Researcher: The target is a DUF4304 domain-containing protein from Bacteroidota: MDLTFEKRWRNLLKRMEQRFEAPVDLNGLVFLVGVQELGQHARAFKKDEKVNLMHIGICVLLLPYGYYRELGRDADGWPHFERDRELPPLTGKEQERLMKEALLDYFER

The starting binder is an antibody Fv: VH: QVQLVQSGAEVKKPGSSVKVSCKASGYIFNAADAHWVRQAPGQGLEWMGEILFFDGETDYNQRFKGRVTITADESTSTAYMELSSLRSEDTAVYYCARPRFDNHTAIHIWGQGTLVTVSS VL: DIVMTQTPLSLSVTPGQPASISCRSSQSLLNSNGKNGLHWYLQKPGQSPQLLIYEVSNRASGVPDRFSGSGSGTDFTLKISRVEAEDVGVYYCMQSLDGPLTFGQGTKLEIK

Predicted starting complex, target first:
Amino acid sequence: MDLTFEKRWRNLLKRMEQRFEAPVDLNGLVFLVGVQELGQHARAFKKDEKVNLMHIGICVLLLPYGYYRELGRDADGWPHFERDRELPPLTGKEQERLMKEALLDYFER
Amino acid sequence: QVQLVQSGAEVKKPGSSVKVSCKASGYIFNAADAHWVRQAPGQGLEWMGEILFFDGETDYNQRFKGRVTITADESTSTAYMELSSLRSEDTAVYYCARPRFDNHTAIHIWGQGTLVTVSS
Amino acid sequence: DIVMTQTPLSLSVTPGQPASISCRSSQSLLNSNGKNGLHWYLQKPGQSPQLLIYEVSNRASGVPDRFSGSGSGTDFTLKISRVEAEDVGVYYCMQSLDGPLTFGQGTKLEIK
């Protein structure tokens, strides 16, 4: 158990829950990364758009790890990505740890 | 490796209901959608509906006229499909399917399928 | 509902020869991002479907480069440059532009 990691994670959650005045979990943070990277004003998103925002969030979070590269934005301002490298086979716990690490790196820069 | 494992085969009488489960092996972080697709013997693929794990939003094929209910338990990474008022024409293999956590463009991961036989 | 029509419905091919499968949609599959929501699946005998090609022309991981896809709007094609024995099964196109998601009828590929 990495006490420094666990403390960083708890602090990130506290900060985001205070900002949004609501509980925030890992999936919610990935979604927020997608919304932030899209850069549009606050609005309701359709189901297909929410799926895209989750994907954008994942791609952005994995950019520093070399798994994705940016392709630019389309006419509607949506960013696009291409897979640069295959992920190794990961267990569910390993996927969770990777995404937590990426979220900490993202929000601490 | 992420795998989808479905509940076992079932034999049902007309007029009853069946509930099929689909559990991801390991945690699927980007479980944005879970889809259900069925295939009658010797026939093609028919999409039944989907659920977005993130907020539980569903979308159904109206061919089933409200007979299908899709639910999800995010804490166990398990999706469920319940089909009510069963008829012999509902005899089929039922598949769950999901995109990979890192690629949302298409359905990629399929369960092994669950045979549901409806006979009197 | 968007109707997906495949031709041919059955195809018998000598190993090493090319194969081509057509998929037509009842309306354009082009979304606002300039992508077509058209995908190809293979169901080998006794197996679940597997993704071959997504968004017209992108091969899924592990799919051999003898498989390729092309097309736009309402007309799409899956090509196999040299058919191998392991390619037997039923090929389906699917559209993801609008619900309900719909599949073509399937094209059964057999080895002569």

How does it sit?

Modeller: It has no reliable placement. All structures and binding outcomes here come from computation, not experiment. Numbering is sequential along each chain; H: and L: mark the binder's heavy and light chains, and target residues go unprefixed. Each round starts from the parent, the best design so far, and only improvements carry forward.

Researcher: With no starting contacts to go on, how well does it bind after H:F29W, H:R100H and H:H104L?

Modeller: About as well, by prediction, so the parent stays. H:W29 lies against L26, N27, I58, Q95, E96 and M99, H:L104 meets V51, M54 and H55, and H:H100 grazes Q95. These contacts don't explain the tie.

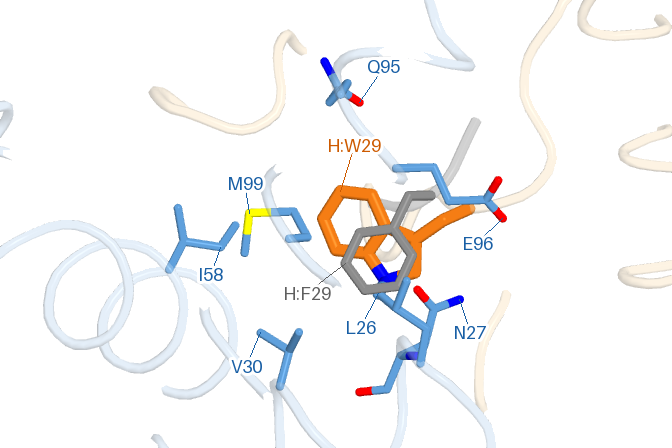
H:F29W near L26, I58 and M99, with the old side chain gray, the new orange and target residues blue. In every panel, a dashed line is a polar contact in that particular model; only those that persist from model to model count as bonds in the text.

Researcher: From the same unplaced start, do H:R100H, H:F101V and H:H104L weaken or strengthen association?

Modeller: They are predicted to weaken it. No dependable pose emerges to show why.

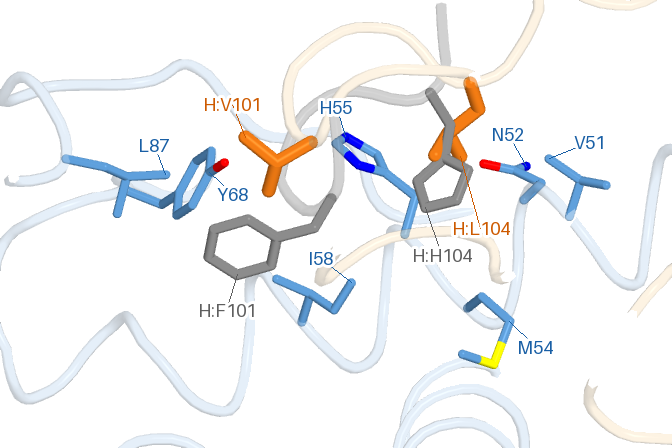
H:F101V and H:H104L near V51, H55 and I58.

Researcher: Is the starting design a worse binder after H:E57D, H:I107L and L:S32K?

Modeller: No, it is predicted to bind better and becomes the parent. H:D57 rests against K47 and forms a salt bridge with K50, L:K32 pairs with D76, and H:L107 makes no lasting contact. Complementary charges may anchor the binder, though no substitution is isolated.

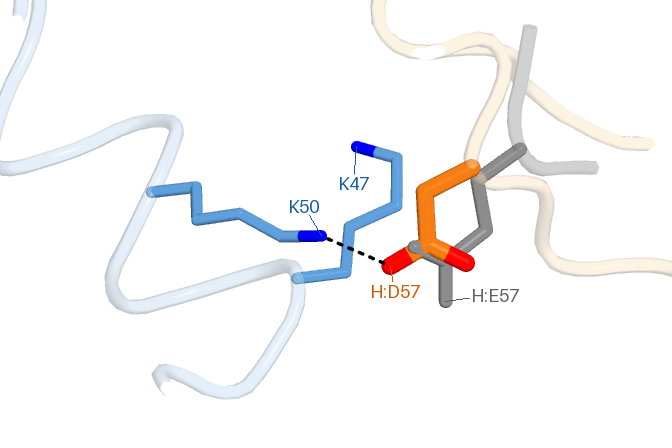
H:E57D beside K47 and K50.

Researcher: H:F29 touches Q95 and M99, H:L52 meets K50, and H:D102 pairs with R83. How is binding after H:F29T, H:L52V and H:D102G?

Modeller: Much poorer in the prediction, with no settled pose. Smaller side chains probably sacrifice packing, and glycine cannot keep the salt bridge.

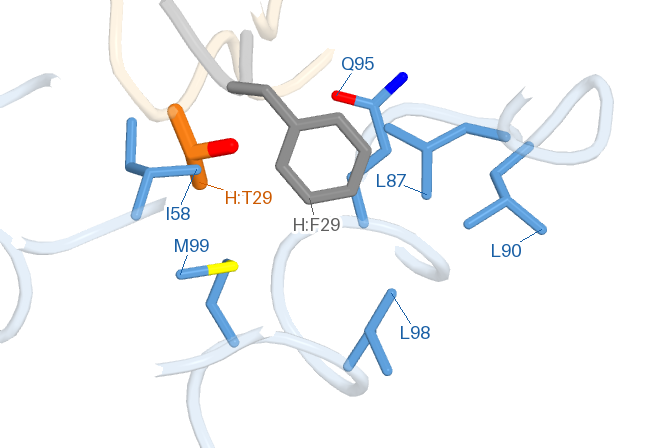
H:F29T near I58, Q95 and M99.

Researcher: H:Y27 hydrogen-bonds to N27 and touches E96, H:L52 meets K50, and H:F54 meets F31. Do H:Y27L, H:L52N and H:F54N weaken or strengthen association?

Modeller: They greatly weaken modelled association, leaving placement uncertain. Leucine lacks tyrosine's hydroxyl, and asparagines likely suit F31 and the hydrocarbon stem of K50 poorly.

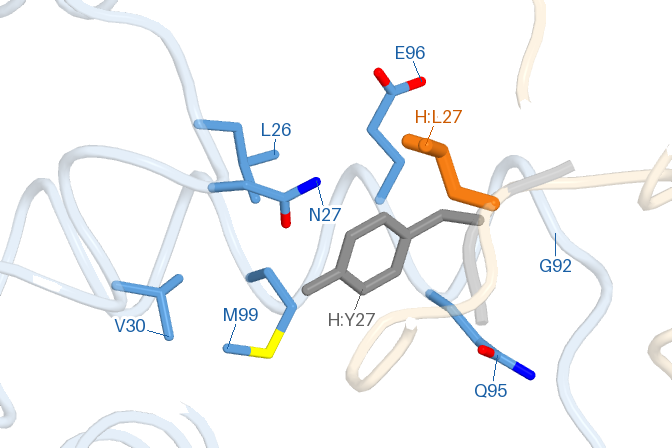
H:Y27L near N27 and E96.

Researcher: H:F29 contacts Q95 and M99, H:D33 pairs with K47, and H:H104 touches V51. Is binding worse after H:F29M, H:D33W and H:H104I?

Modeller: Yes, far worse by prediction, with no clear pose. Putting a bulky ring in place of the acid facing K47 may contribute.

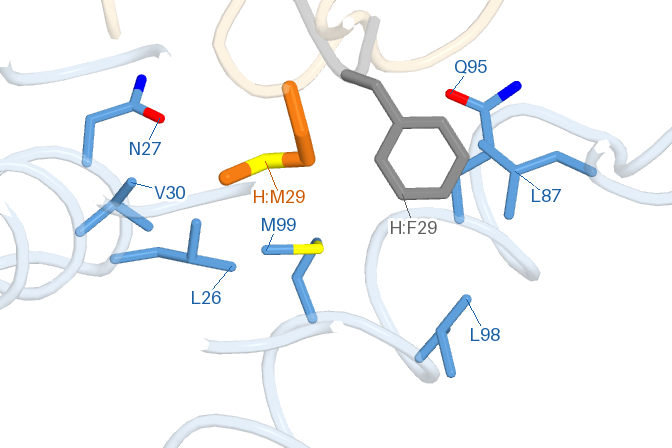
H:F29M near Q95 and M99.

Researcher: H:L52 and H:D57 contact K50, while H:D57 and H:D59 touch K47. How does it bind after H:L52R, H:D57S and H:D59N?

Modeller: Predicted binding falls sharply, and the pose becomes unreliable. Removing two acids and adding arginine beside lysines probably outweighs any relief of repulsion between H:D59 and D48.

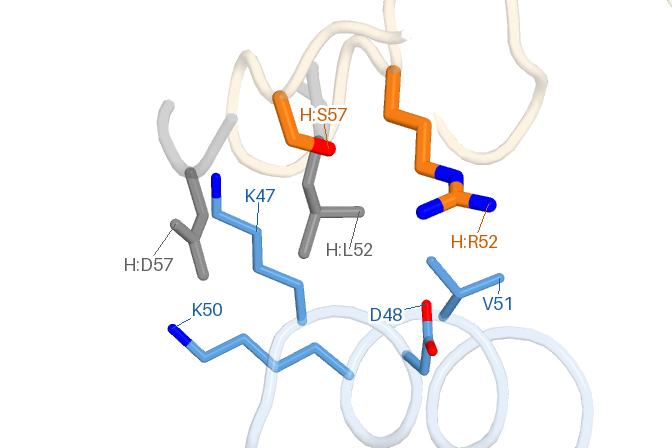
H:L52R and H:D57S near K47, D48 and K50.

Researcher: H:G26 grazes G92, and H:D55 and H:D57 both pair with K50. Do H:G26Q, H:D55L and H:D57F loosen or tighten binding?

Modeller: They are expected to loosen it greatly, with no definite placement. The likely cause is that hydrophobic side chains cannot balance the charge on K50.

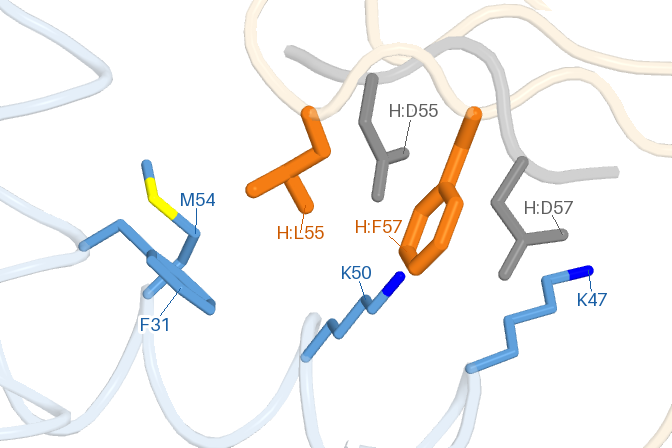
H:D55L and H:D57F near F31, K47 and K50.

Researcher: H:I28 brushes Q95, H:F29 contacts Q95 and M99, and H:F54 meets F31. Is binding worse after H:I28T, H:F29W and H:F54I?

Modeller: No, predicted binding improves, making this the parent. H:T28 hydrogen-bonds to E96. H:W29 hydrogen-bonds to N27 and spreads across L26, I58, Q95, E96 and M99. H:I54 touches N27 and F31, and H:N30 gains a backbone hydrogen bond to N27. Broader packing and new hydrogen bonds may work together, since H:W29 with different companions brings no gain in round one.

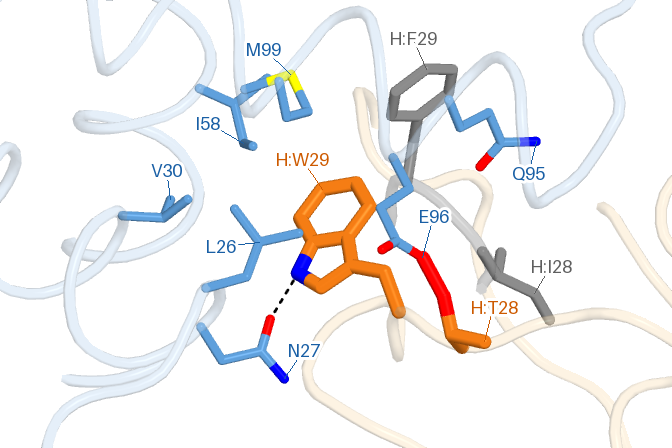
H:F29W and H:I28T near N27, E96 and M99.

Researcher: H:N30 bonds to N27, H:D33 now lacks a steady partner, and H:F101 nestles against I58, L87, L90, Q95 and M99. How is binding after H:N30D, H:D33N and H:F101V?

Modeller: About the same by prediction, so the parent stays. The pose shifts: H:V101 touches I58 and makes a backbone hydrogen bond to H55, H:N33 grazes V51, and H:D30 holds nothing steadily. The new contacts may offset losses, including the H:R100 salt bridge to E86.

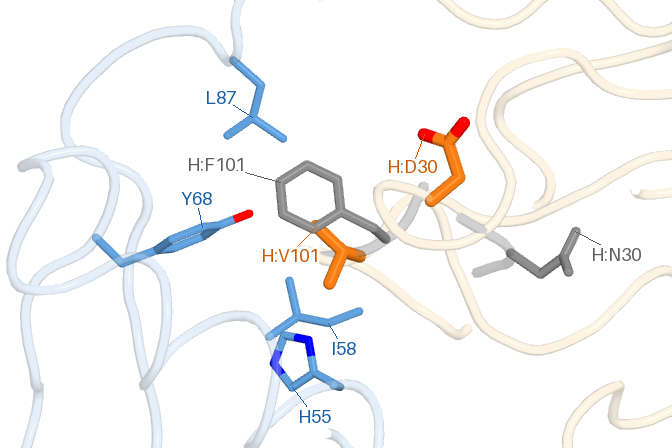
H:F101V and H:N30D, with H55, I58 and L87.

Researcher: H:A32 touches M54, H:D57 pairs with K50, and H:F101 covers the patch around I58. Do H:A32S, H:D57L and H:F101H weaken or strengthen association?

Modeller: They severely weaken computed association, and no pose is trustworthy. The chemistry looks mismatched both ways: polar groups face hydrophobic surface, while leucine faces charge.

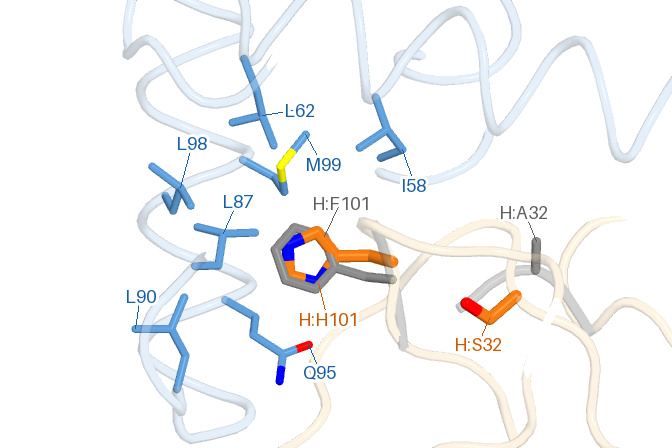
H:F101H and H:A32S, with I58, L87 and M99.

Researcher: H:N30 bonds to N27, H:L52 leans on K50, and H:F101 covers that same patch. Is binding worse after H:N30I, H:L52E and H:F101Q?

Modeller: Yes, far worse in the model, without a settled placement. Glutamine probably suits the patch poorly, and another acid near K50 does not rescue the combination.

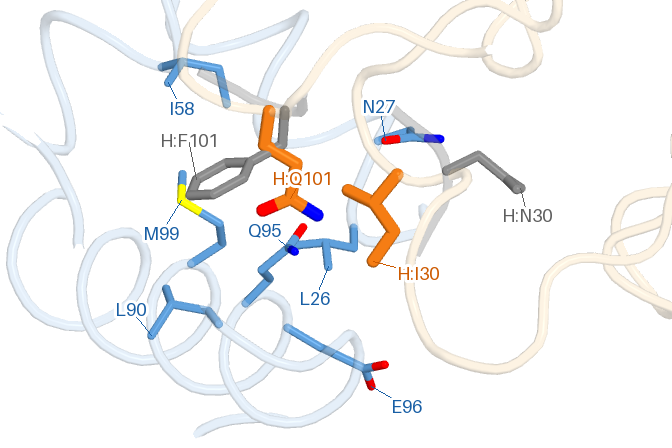
H:F101Q and H:N30I near N27, I58 and M99.

Researcher: H:N30 and H:L52 have those same contacts, and framework residue L:Y54 brushes E86. How does it bind after H:N30F, H:L52W and L:Y54F?

Modeller: Less well, by prediction. H:F30 reaches M54 and I58, H:W52 meets F31, K50, V51 and M54, and L:F54 has no stable partner. However, H:D57 and H:D59 lose their packing against K47, so the added bulk may displace useful neighbours.

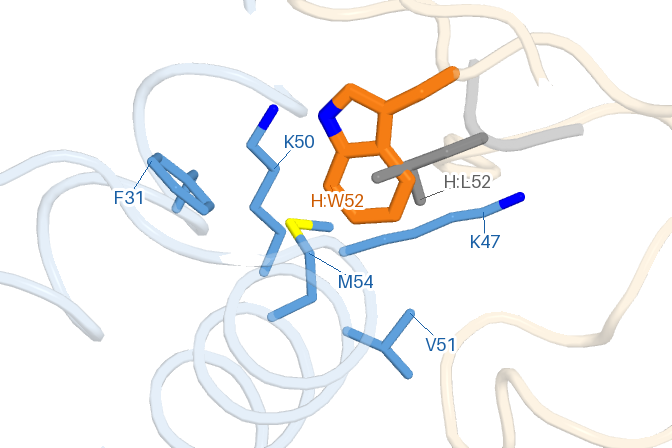
H:L52W near F31, K47, K50 and M54.

Researcher: H:W29 spans L26, I58 and M99, H:N30 bonds to N27, and L:K32 now pairs with D74. Do H:W29S, H:N30L and L:K32Q weaken or strengthen association?

Modeller: Neither, as modelled, so the parent stays. H:S29 makes a backbone hydrogen bond to N27, H:L30 takes over L26 and M99, and L:Q32 only skims D74 and nearby residues. Leucine may partly stand in for the lost tryptophan.

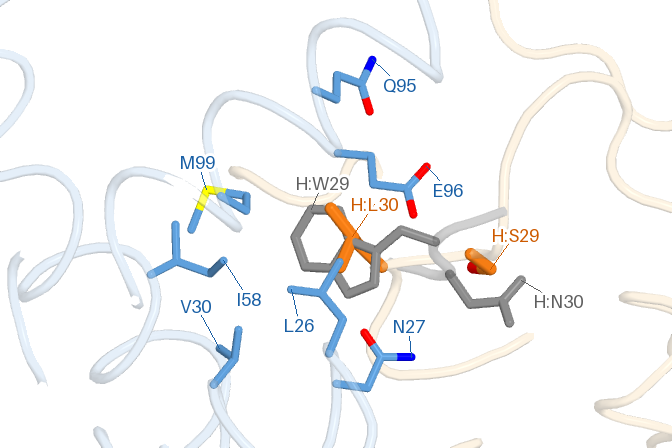
H:W29S and H:N30L near L26, N27 and M99.

Researcher: H:Y27 touches G92, while H:D55 and H:D57 pair with K50. Is binding worse after H:Y27N, H:D55W and H:D57S?

Modeller: Yes, it is predicted to be much worse, with no reliable pose. Again K50 loses both acidic partners, which likely matters.

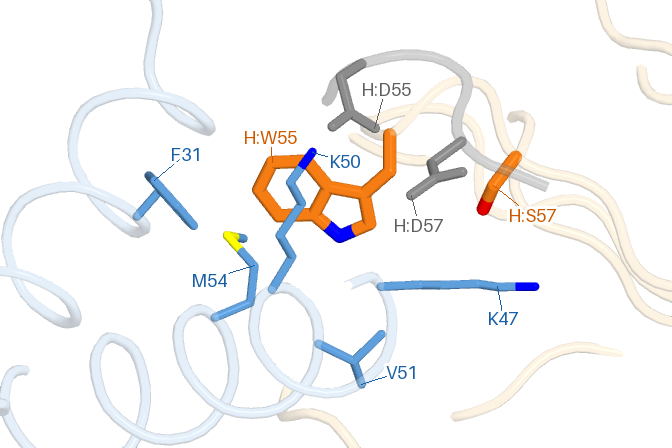
H:D55W and H:D57S near K47 and K50.

Researcher: H:T28 bonds to E96, H:A32 touches M54, and H:F101 covers the I58 patch. How is binding after H:T28F, H:A32L and H:F101V?

Modeller: It is expected to be weaker. H:F28 meets L26, I58, Q95 and M99, while H:W29 loses L26 and M99. H:L32 only grazes M54, and H:V101 keeps just I58. The neighbouring rings may compete for one surface.

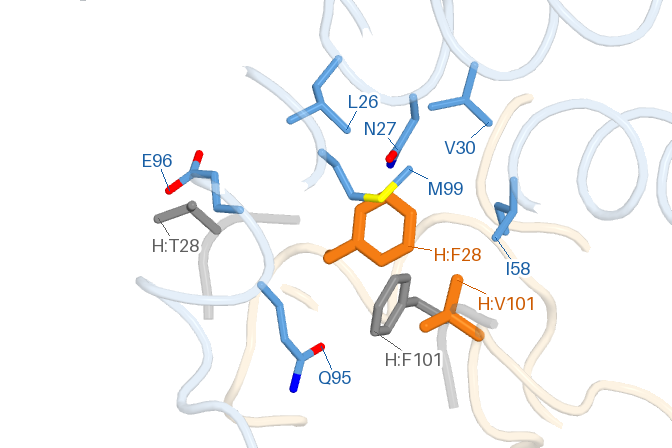
H:F101V and H:T28F near L26, I58 and M99.

Researcher: H:R100 pairs with E86 but lies near positive R83, H:F101 covers the I58 patch, and H:T105 has no steady contact. Do H:R100H, H:F101V and H:T105S weaken or strengthen association?

Modeller: They strengthen predicted association and carry forward. H:H100 brushes R83, H:V101 touches I58 and L87 with a backbone hydrogen bond to H55, and H:S105 stays free. The pose shifts, bringing H:Y27 onto L26, Q95 and E96, and H:W29 onto L87 and L90. Repulsion from R83 may ease while valine makes room for tryptophan. Context seems important, since H:R100H and H:F101V also appear in the unfavorable second round, without H:W29.

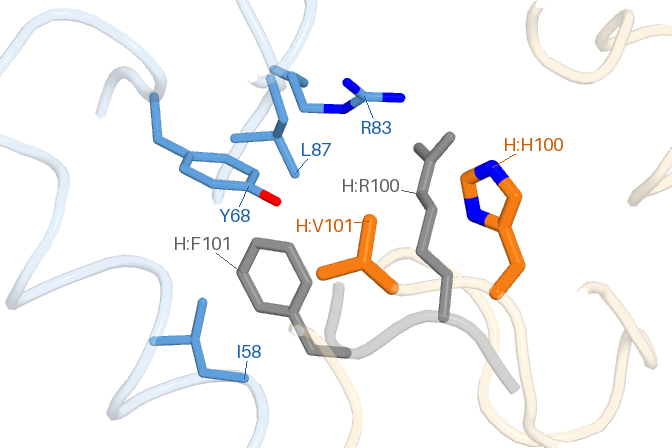
H:F101V and H:R100H near I58, R83 and L87.

Researcher: Which design is best overall?

Modeller: This last one, combining rounds three, nine and seventeen. It is predicted to bind far better than the start, with moderate confidence in its interface: VH: QVQLVQSGAEVKKPGSSVKVSCKASGYTWNAADAHWVRQAPGQGLEWMGEILFIDGDTDYNQRFKGRVTITADESTSTAYMELSSLRSEDTAVYYCARPHVDNHSALHIWGQGTLVTVSS VL: DIVMTQTPLSLSVTPGQPASISCRSSQSLLNKNGKNGLHWYLQKPGQSPQLLIYEVSNRASGVPDRFSGSGSGTDFTLKISRVEAEDVGVYYCMQSLDGPLTFGQGTKLEIK

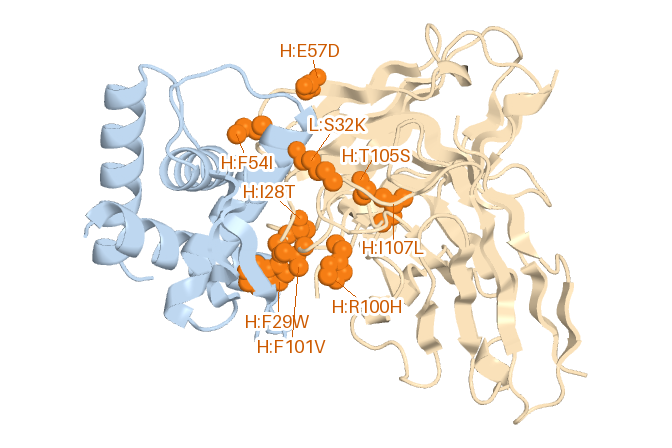
The final complex, with the target pale blue, the binder pale orange and side chains differing from the start as orange spheres.

Researcher: What does this target want from a binder?

Modeller: The predictions favor matched charges around a hydrophobic centre, though grouped substitutions make individual roles inferences. Acids H:E50, H:D55 and H:D57 face K47 and K50, H:D102 faces R83, and L:K32 faces D76. Aromatic H:Y27 and H:W29 cover the surface around L26, L90 and M99. Modest nonpolar side chains fit elsewhere: H:A32 on M54, H:L52 on K50, H:I54 on F31 and, in this setting, H:V101 on I58. The predictions disfavor removing the acids facing K50, replacing H:L52, making H:101 polar, or crowding H:W29 with extra rings.